# Substitutions in a nanobody against a ubiquitin-like domain-containing protein

The target was a ubiquitin-like domain-containing protein from unclassified Candidatus Arthromitus.

Target sequence: MVYIQVCIPEKNRIYDFKISTQLNIATLKSLILEAVYNVKYDNEFIRENYLFLSFNDNKKLEDDLTIDDYAIHNGEKFLLI

Starting nanobody, numbered sequentially like the target: QVQLQESGGGTVQPGGSLKLSCSAAPEFFGGNNILGWFRQAPGQEREFVAGISIRSGTLYYADSVKGRFTISRDNAMNAVYLQMNSVKAEDTAVYYCAAIVIRSSGTDSSFRTYWGQGTQVTVSS

Backbone model:
């Protein structure tokens, strides 16, 4: 389990999540969007229309990789745009 | 005081082209800021279209617009552009210029998104 912060520009807010390190980025995006917007989008829409970026250097995290693949630490921040 | 201002919206036929412009305050063109475009169709949430990382110059596109839309910037004009080609009915929306301002100071970091007023793009035959 890892704690992360997700910045959502459309909301001008930062959200805290506790997540399994085995989740891939696509699944993570879906969970975040459902929690924040209370709406289920189909997975293809999410993949096509939302990017997950590292906060400090704007690097895109790839949908098929996991939290564990990126060696993410507790308290790390991301942008979901 | 207006910090972001869009222009270039209008009506365009399917398969046509349109270019949007955003005049942005000079201070947005620094740091790890991302400048870009979001859009909102009626009854939907605002969604990302395209962006530029100011520090790295990296370009980002939603997959739904890749190959059809091109984002660019003009350093001399403090402007960001969205060239929309091969437009579809699904591209009909209000398009917003946005600046995602990212601050990092020691162990603290913050962000804030600034929005333009929006410009309507309508794709109709």

All structures and effects on binding described here were computed, not measured.

## 1. Tyrosine in place of Asn33

With tyrosine in place of Asn33 in CDR1, the binder's predicted association with the target deteriorated. The asparagine had only grazed target Asn58, and the tyrosine found no stable partner. Binder Thr113 also lost its hydrogen bond to the backbone of target Pro9. The starting design remained the incumbent, the best design so far.

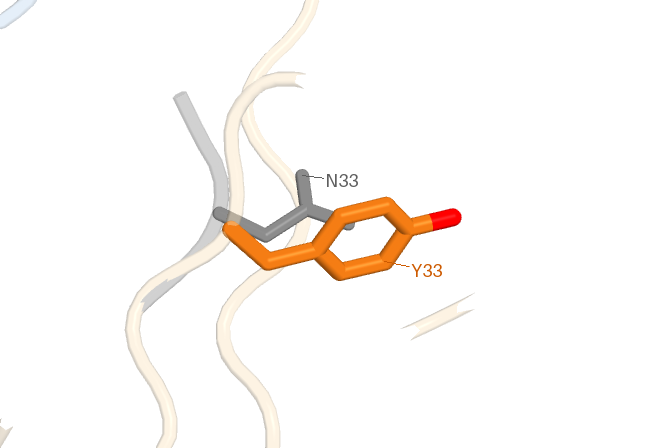
Tyrosine in place of Asn33, with the old side chain gray and the new one orange; target residues, blue in close-ups, are too distant to appear here. Only one of the repeated predictions is pictured each time, with dashes for its possible hydrogen bonds; some don't hold up in repeat predictions, and the text doesn't count them.

## 2. Tyrosine in place of Ser53

The variant with tyrosine in place of Ser53 in CDR2 was set against the incumbent, and its modelled binding was inferior. Serine both packed against and hydrogen-bonded to target Asn58, whereas tyrosine only packed. Binder Asn32 and Ile34 also lost contacts with that loop, which apparently outweighed a new salt bridge from binder Asp63 to target Lys60.

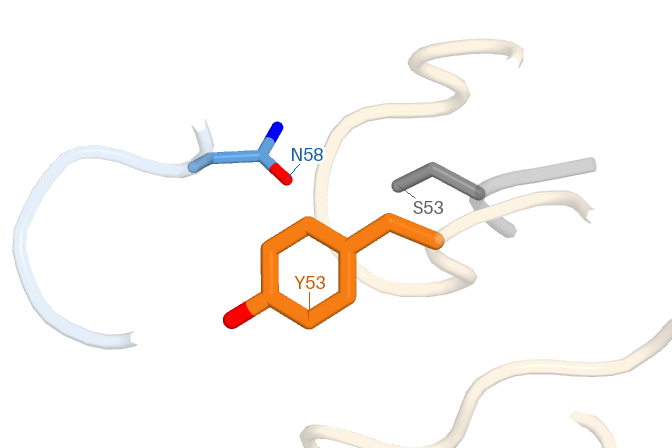
Tyrosine in place of Ser53, beside target Asn58.

## 3. Phenylalanine in place of Ile34

Following substitution of phenylalanine for Ile34 in CDR1, the binder was predicted to bind less tightly. The ring reached target Leu53 and Ile81 but gave up isoleucine's packing on Asn58. Three binder contacts elsewhere were lost too, suggesting that the extra bulk disturbed the fit.

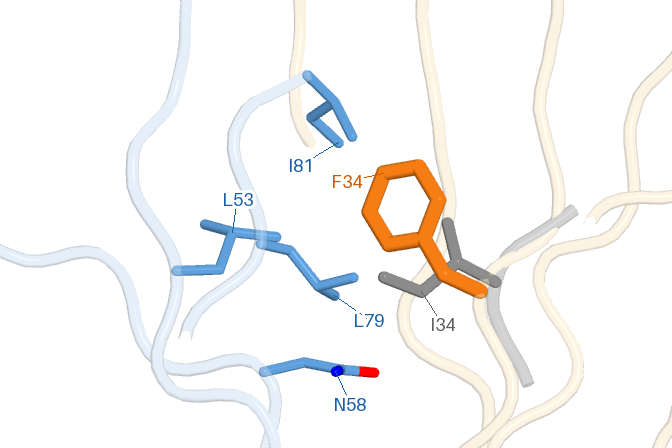
Phenylalanine in place of Ile34, with target Leu53, Asn58, Leu79 and Ile81.

## 4. Threonine in place of Ile34

Threonine in place of Ile34 was expected to weaken binding greatly. The complex could not be modelled with confidence, so no new contacts could be read. Threonine is branched like isoleucine but smaller and more polar; this position seemed to need both isoleucine's size and its nonpolar surface.

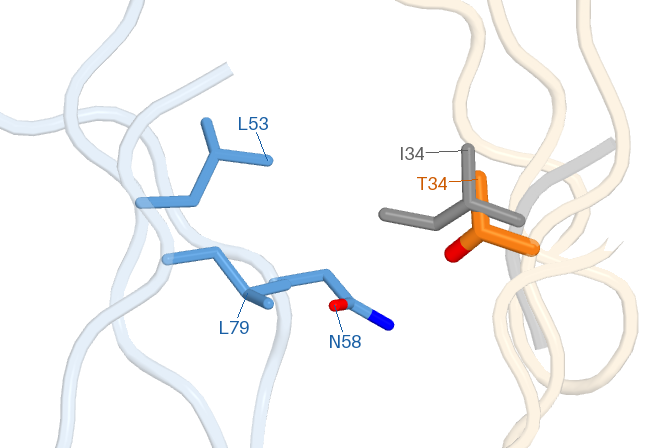
Threonine in place of Ile34, with target Leu53, Asn58 and Leu79.

## 5. Valine in place of Phe111

With valine in place of Phe111 in CDR3, the modelled association worsened. The phenyl ring had lain against target Cys7, Ile8, Pro9, Asn12, Arg13, Ile14 and Phe55. Valine reached only Cys7 and Asn12, and was probably too short to fill the site.

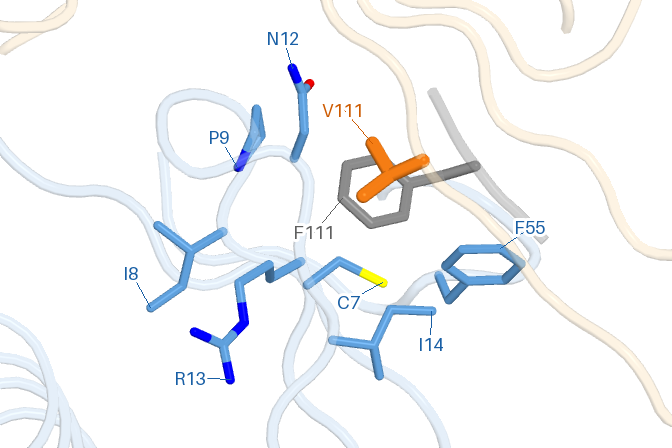
Valine in place of Phe111, with target Cys7, Pro9, Asn12, Ile14 and Phe55.

## 6. Arginine in place of Phe111

Compared with the incumbent, the variant with arginine in place of Phe111 was far inferior in predicted binding. No reliable binding arrangement emerged. Burying a charge among the largely nonpolar groups that had surrounded the ring would probably be costly.

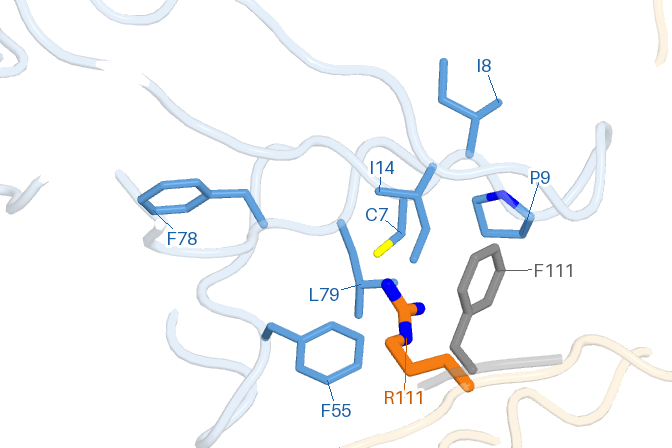
Arginine in place of Phe111, laid onto the earlier design's pose, near target Cys7, Ile14, Phe55 and Leu79.

## 7. Tyrosine in place of Ser110

Following substitution of tyrosine for Ser110 in CDR3, the binder was predicted to bind more tightly. Serine had brushed target Phe55 and Lys77, and tyrosine merely brushed Phe55, so direct contact did not explain the gain. The effect may have been indirect: binder Phe111 now reached target Leu79, and binder Lys66 no longer sat near the like-charged target Lys60, although two hydrogen bonds were lost. This variant became the incumbent.

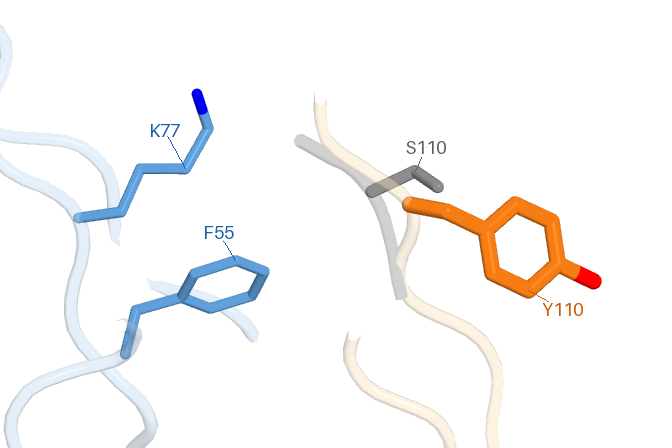
Tyrosine in place of Ser110, near target Phe55 and Lys77.

## 8. Aspartate in place of Tyr60

Aspartate in place of Tyr60 in CDR2 was expected to weaken binding. Tyrosine had covered target Leu51 and Leu53 while hydrogen-bonding to the backbone of Asn58. Aspartate kept only the Leu51 contact, and its short, charged side chain was presumably a poor partner for leucines.

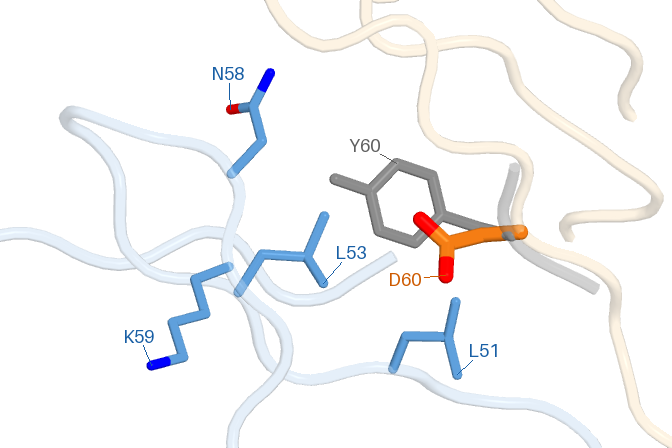
Aspartate in place of Tyr60, with target Leu51, Leu53, Asn58 and Lys59.

## 9. Valine in place of Phe111, with Tyr110 present

With valine in place of Phe111 in the new incumbent, the predicted association deteriorated sharply. Again valine touched only target Cys7 and Asn12, now giving up Leu79 as well. Tyrosine next door evidently could not make up for the missing ring.

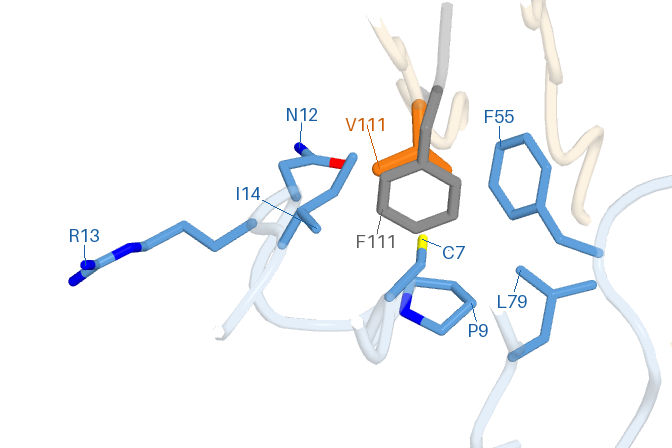
Valine in place of Phe111, with target Cys7, Asn12, Phe55 and Leu79.

## 10. Glutamate in place of Phe111

The variant with glutamate in place of Phe111 showed far poorer modelled binding than the incumbent. Of the ring's partners on the target, only Cys7 and Phe55 remained, and binder Glu45 came close to the like-charged target Glu10. Together with the arginine result, this suggested that the site disfavored either charge.

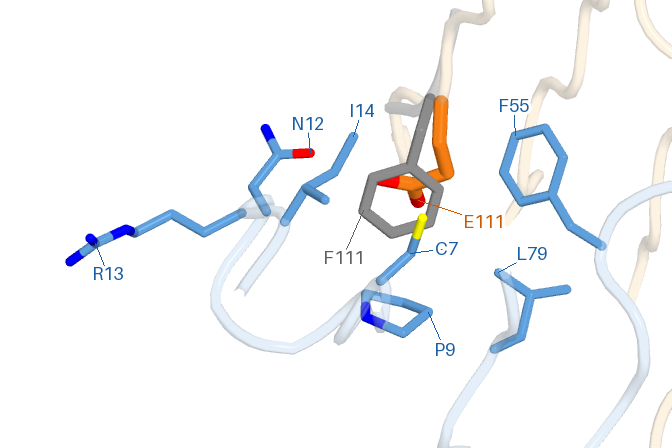
Glutamate in place of Phe111, with target Cys7, Pro9, Phe55 and Leu79.

## 11. Isoleucine in place of Ser53

Following substitution of isoleucine for Ser53, the binder was predicted to hold the target less tightly. Isoleucine packed against target Asn58 but had no hydroxyl to hydrogen-bond with it. As with tyrosine here, binder Ile34 lost its own contact with Asn58, hinting at crowding.

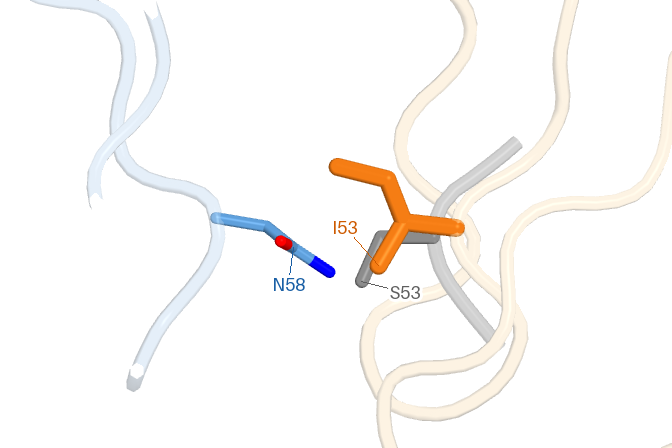
Isoleucine in place of Ser53, beside target Asn58.

## 12. Asparagine in place of Thr113

Asparagine in place of Thr113 in CDR3 was expected to weaken binding substantially. Both residues packed against target Pro9 and used their backbone to hydrogen-bond with Asn12, while binder Trp115 gained contact with target Glu10. The contacts did not account for the decline.

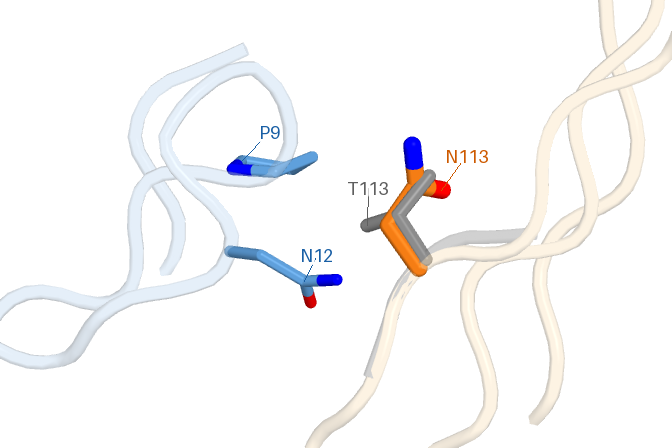
Asparagine in place of Thr113, with target Pro9 and Asn12.

## 13. Serine in place of Thr113

With serine in place of Thr113, the predicted association improved. Serine kept threonine's contacts and added hydrogen bonds to target Asn12 and the backbone of Pro9. Shedding the methyl group may have let the hydroxyl settle where neither threonine nor the longer asparagine fitted as well. This variant, carrying Tyr110 and Ser113, became the incumbent.

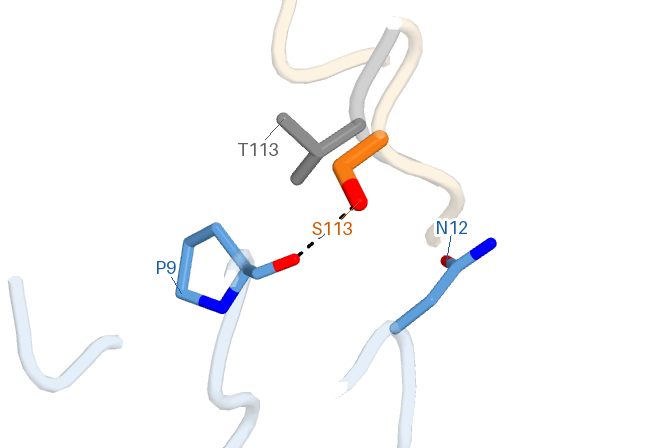
Serine in place of Thr113, with target Pro9 and Asn12.

## 14. Threonine in place of Arg112

Set against the incumbent, the variant with threonine in place of Arg112 in CDR3 had inferior computed binding. Neither residue did more than skim target Asn12. However, binder Ile102 lost its packing on target Leu79 and binder Ser104 its hydrogen bond to target Asn56, so arginine may have helped shape the loop.

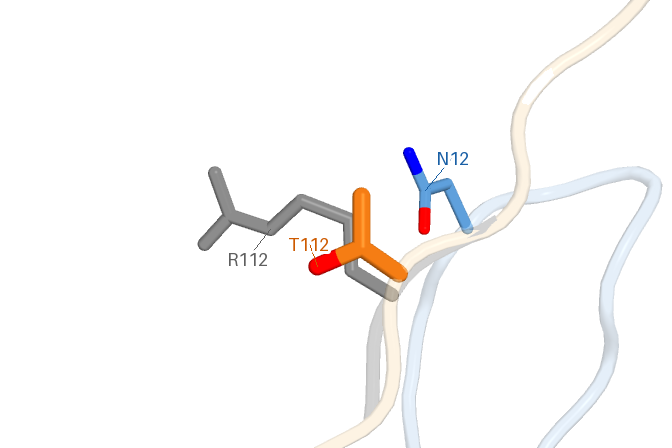
Threonine in place of Arg112, near target Asn12.

## 15. Tyrosine in place of Ser53, with Tyr110 and Ser113 present

Following substitution of tyrosine for Ser53 in this incumbent, the binder was predicted to bind much less tightly. Once more, packing on target Asn58 survived but the hydrogen bond did not, and binder Asn32 lost its bond to the target's Asn56 backbone. All three variants here pointed to a need for a small hydrogen-bonding side chain.

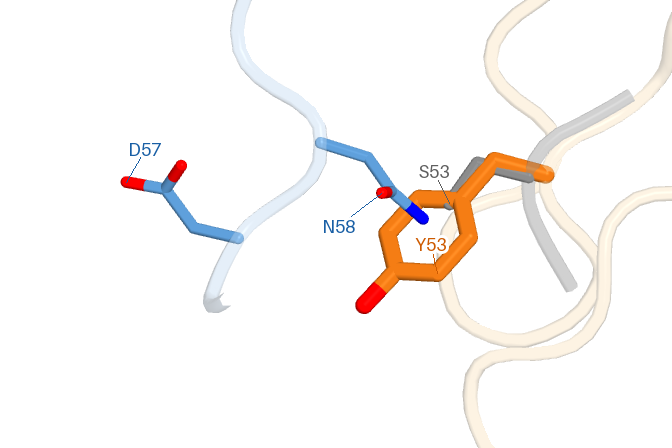
Tyrosine in place of Ser53, with target Asp57 and Asn58.

## 16. Lysine in place of Ile102

Lysine in place of Ile102 in CDR3 was expected to improve binding. It preserved isoleucine's packing on target Phe55 and Leu79 and added hydrogen bonds to Asn58 and the Phe55 backbone. A slender hydrocarbon stem with a polar tip seemed to suit this mixed surface. Binder Asn32 also gained bonds to target Asn58, and binder Ile100 reached target Leu79. The variant became the incumbent, retaining Tyr110 and Ser113.

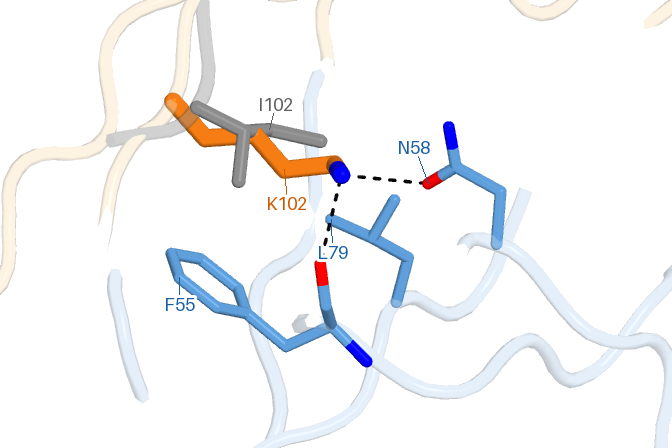
Lysine in place of Ile102, with target Phe55, Asn58 and Leu79.

## 17. Tryptophan in place of Lys102

With tryptophan in place of Lys102, the modelled association deteriorated markedly. Tryptophan spread over target Cys7, Ser54, Phe55, Phe78 and Leu79 but made neither of lysine's hydrogen bonds. Binder Phe111 also lost contact with target Phe55, so the broad ring may have intruded on its space.

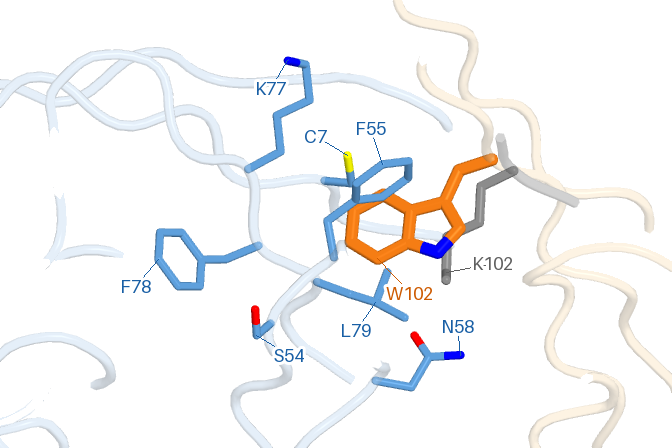
Tryptophan in place of Lys102, with target Cys7, Ser54, Phe55, Phe78 and Leu79.

## 18. Methionine in place of Phe111

The variant with methionine in place of Phe111 fell below the incumbent in predicted binding. Methionine kept target Cys7, Pro9 and Phe55 but lost Asn12, Arg13, Ile14 and Leu79. Although nonpolar, its flexible chain apparently could not fill the site as a flat ring did.

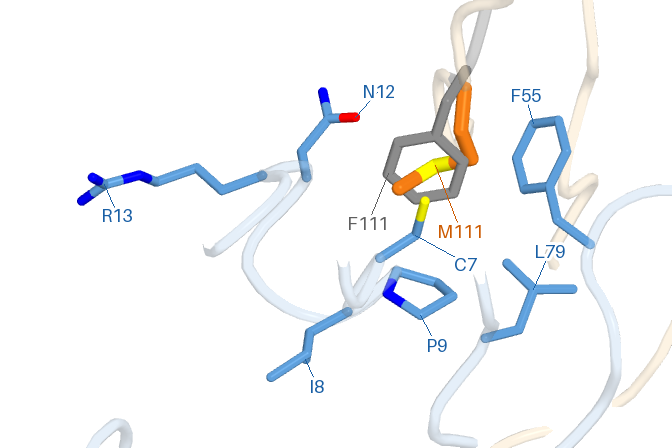
Methionine in place of Phe111, with target Cys7, Pro9, Phe55 and Leu79.

## 19. Tyrosine in place of Phe111

Following substitution of tyrosine for Phe111, the binder was predicted to bind far less tightly. Tyrosine hydrogen-bonded to target Asn58 and the Phe55 backbone but lost touch with Asn12, Arg13 and Ile14. Binder Asn32 meanwhile lost its bonds to target Phe55 and Asn58. The added hydroxyl may have shifted the ring and competed for partners that were already satisfied.

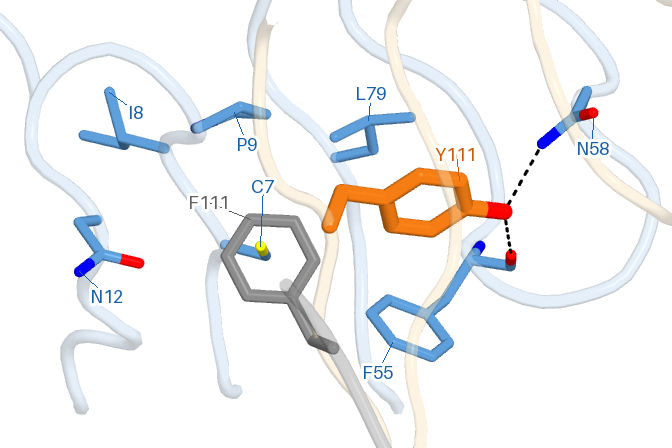
Tyrosine in place of Phe111, with target Cys7, Pro9, Phe55, Asn58 and Leu79.

## What the predictions favored for this target

The best design had lysine in place of Ile102, tyrosine in place of Ser110 and serine in place of Thr113. Its interface was modelled with confidence, and its predicted binding was far better than that of the starting nanobody.

Final sequence: QVQLQESGGGTVQPGGSLKLSCSAAPEFFGGNNILGWFRQAPGQEREFVAGISIRSGTLYYADSVKGRFTISRDNAMNAVYLQMNSVKAEDTAVYYCAAIVKRSSGTDSYFRSYWGQGTQVTVSS

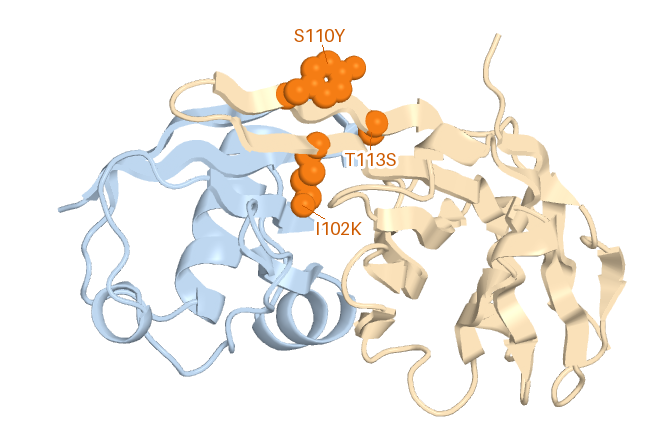
The final complex, with the target pale blue, the binder pale orange and the substituted side chains as orange spheres.

The predictions favored phenylalanine at binder position 111, seated among target Cys7, Pro9, Ile14, Phe55 and Leu79. Beside it, they favored a small hydroxyl at 113 for target Pro9 and Asn12, along with Tyr110 and Arg112, whose benefits appeared indirect.

Target Asn58 and its loop formed a second anchor, hydrogen-bonded by binder Asn32, Ser53, Tyr60 and Lys102. The preferred side chains were small and polar at 53, aromatic at 60 to cover target Leu51 and Leu53, and long with a polar tip at 102, with medium-sized, nonpolar isoleucine at 34. Framework contacts, including binder Phe48 on target Leu51 and Ile81, completed the interface but went untested.

The predictions argued against extra bulk at binder positions 33, 34, 53 and 113, a broad ring at 102, a small polar residue at 34, an acid at 60, and smaller, more flexible, charged or hydroxylated replacements for Phe111. They favored new contacts that left the existing hydrogen bonds to target Asn58 and the packing around binder Phe111 intact.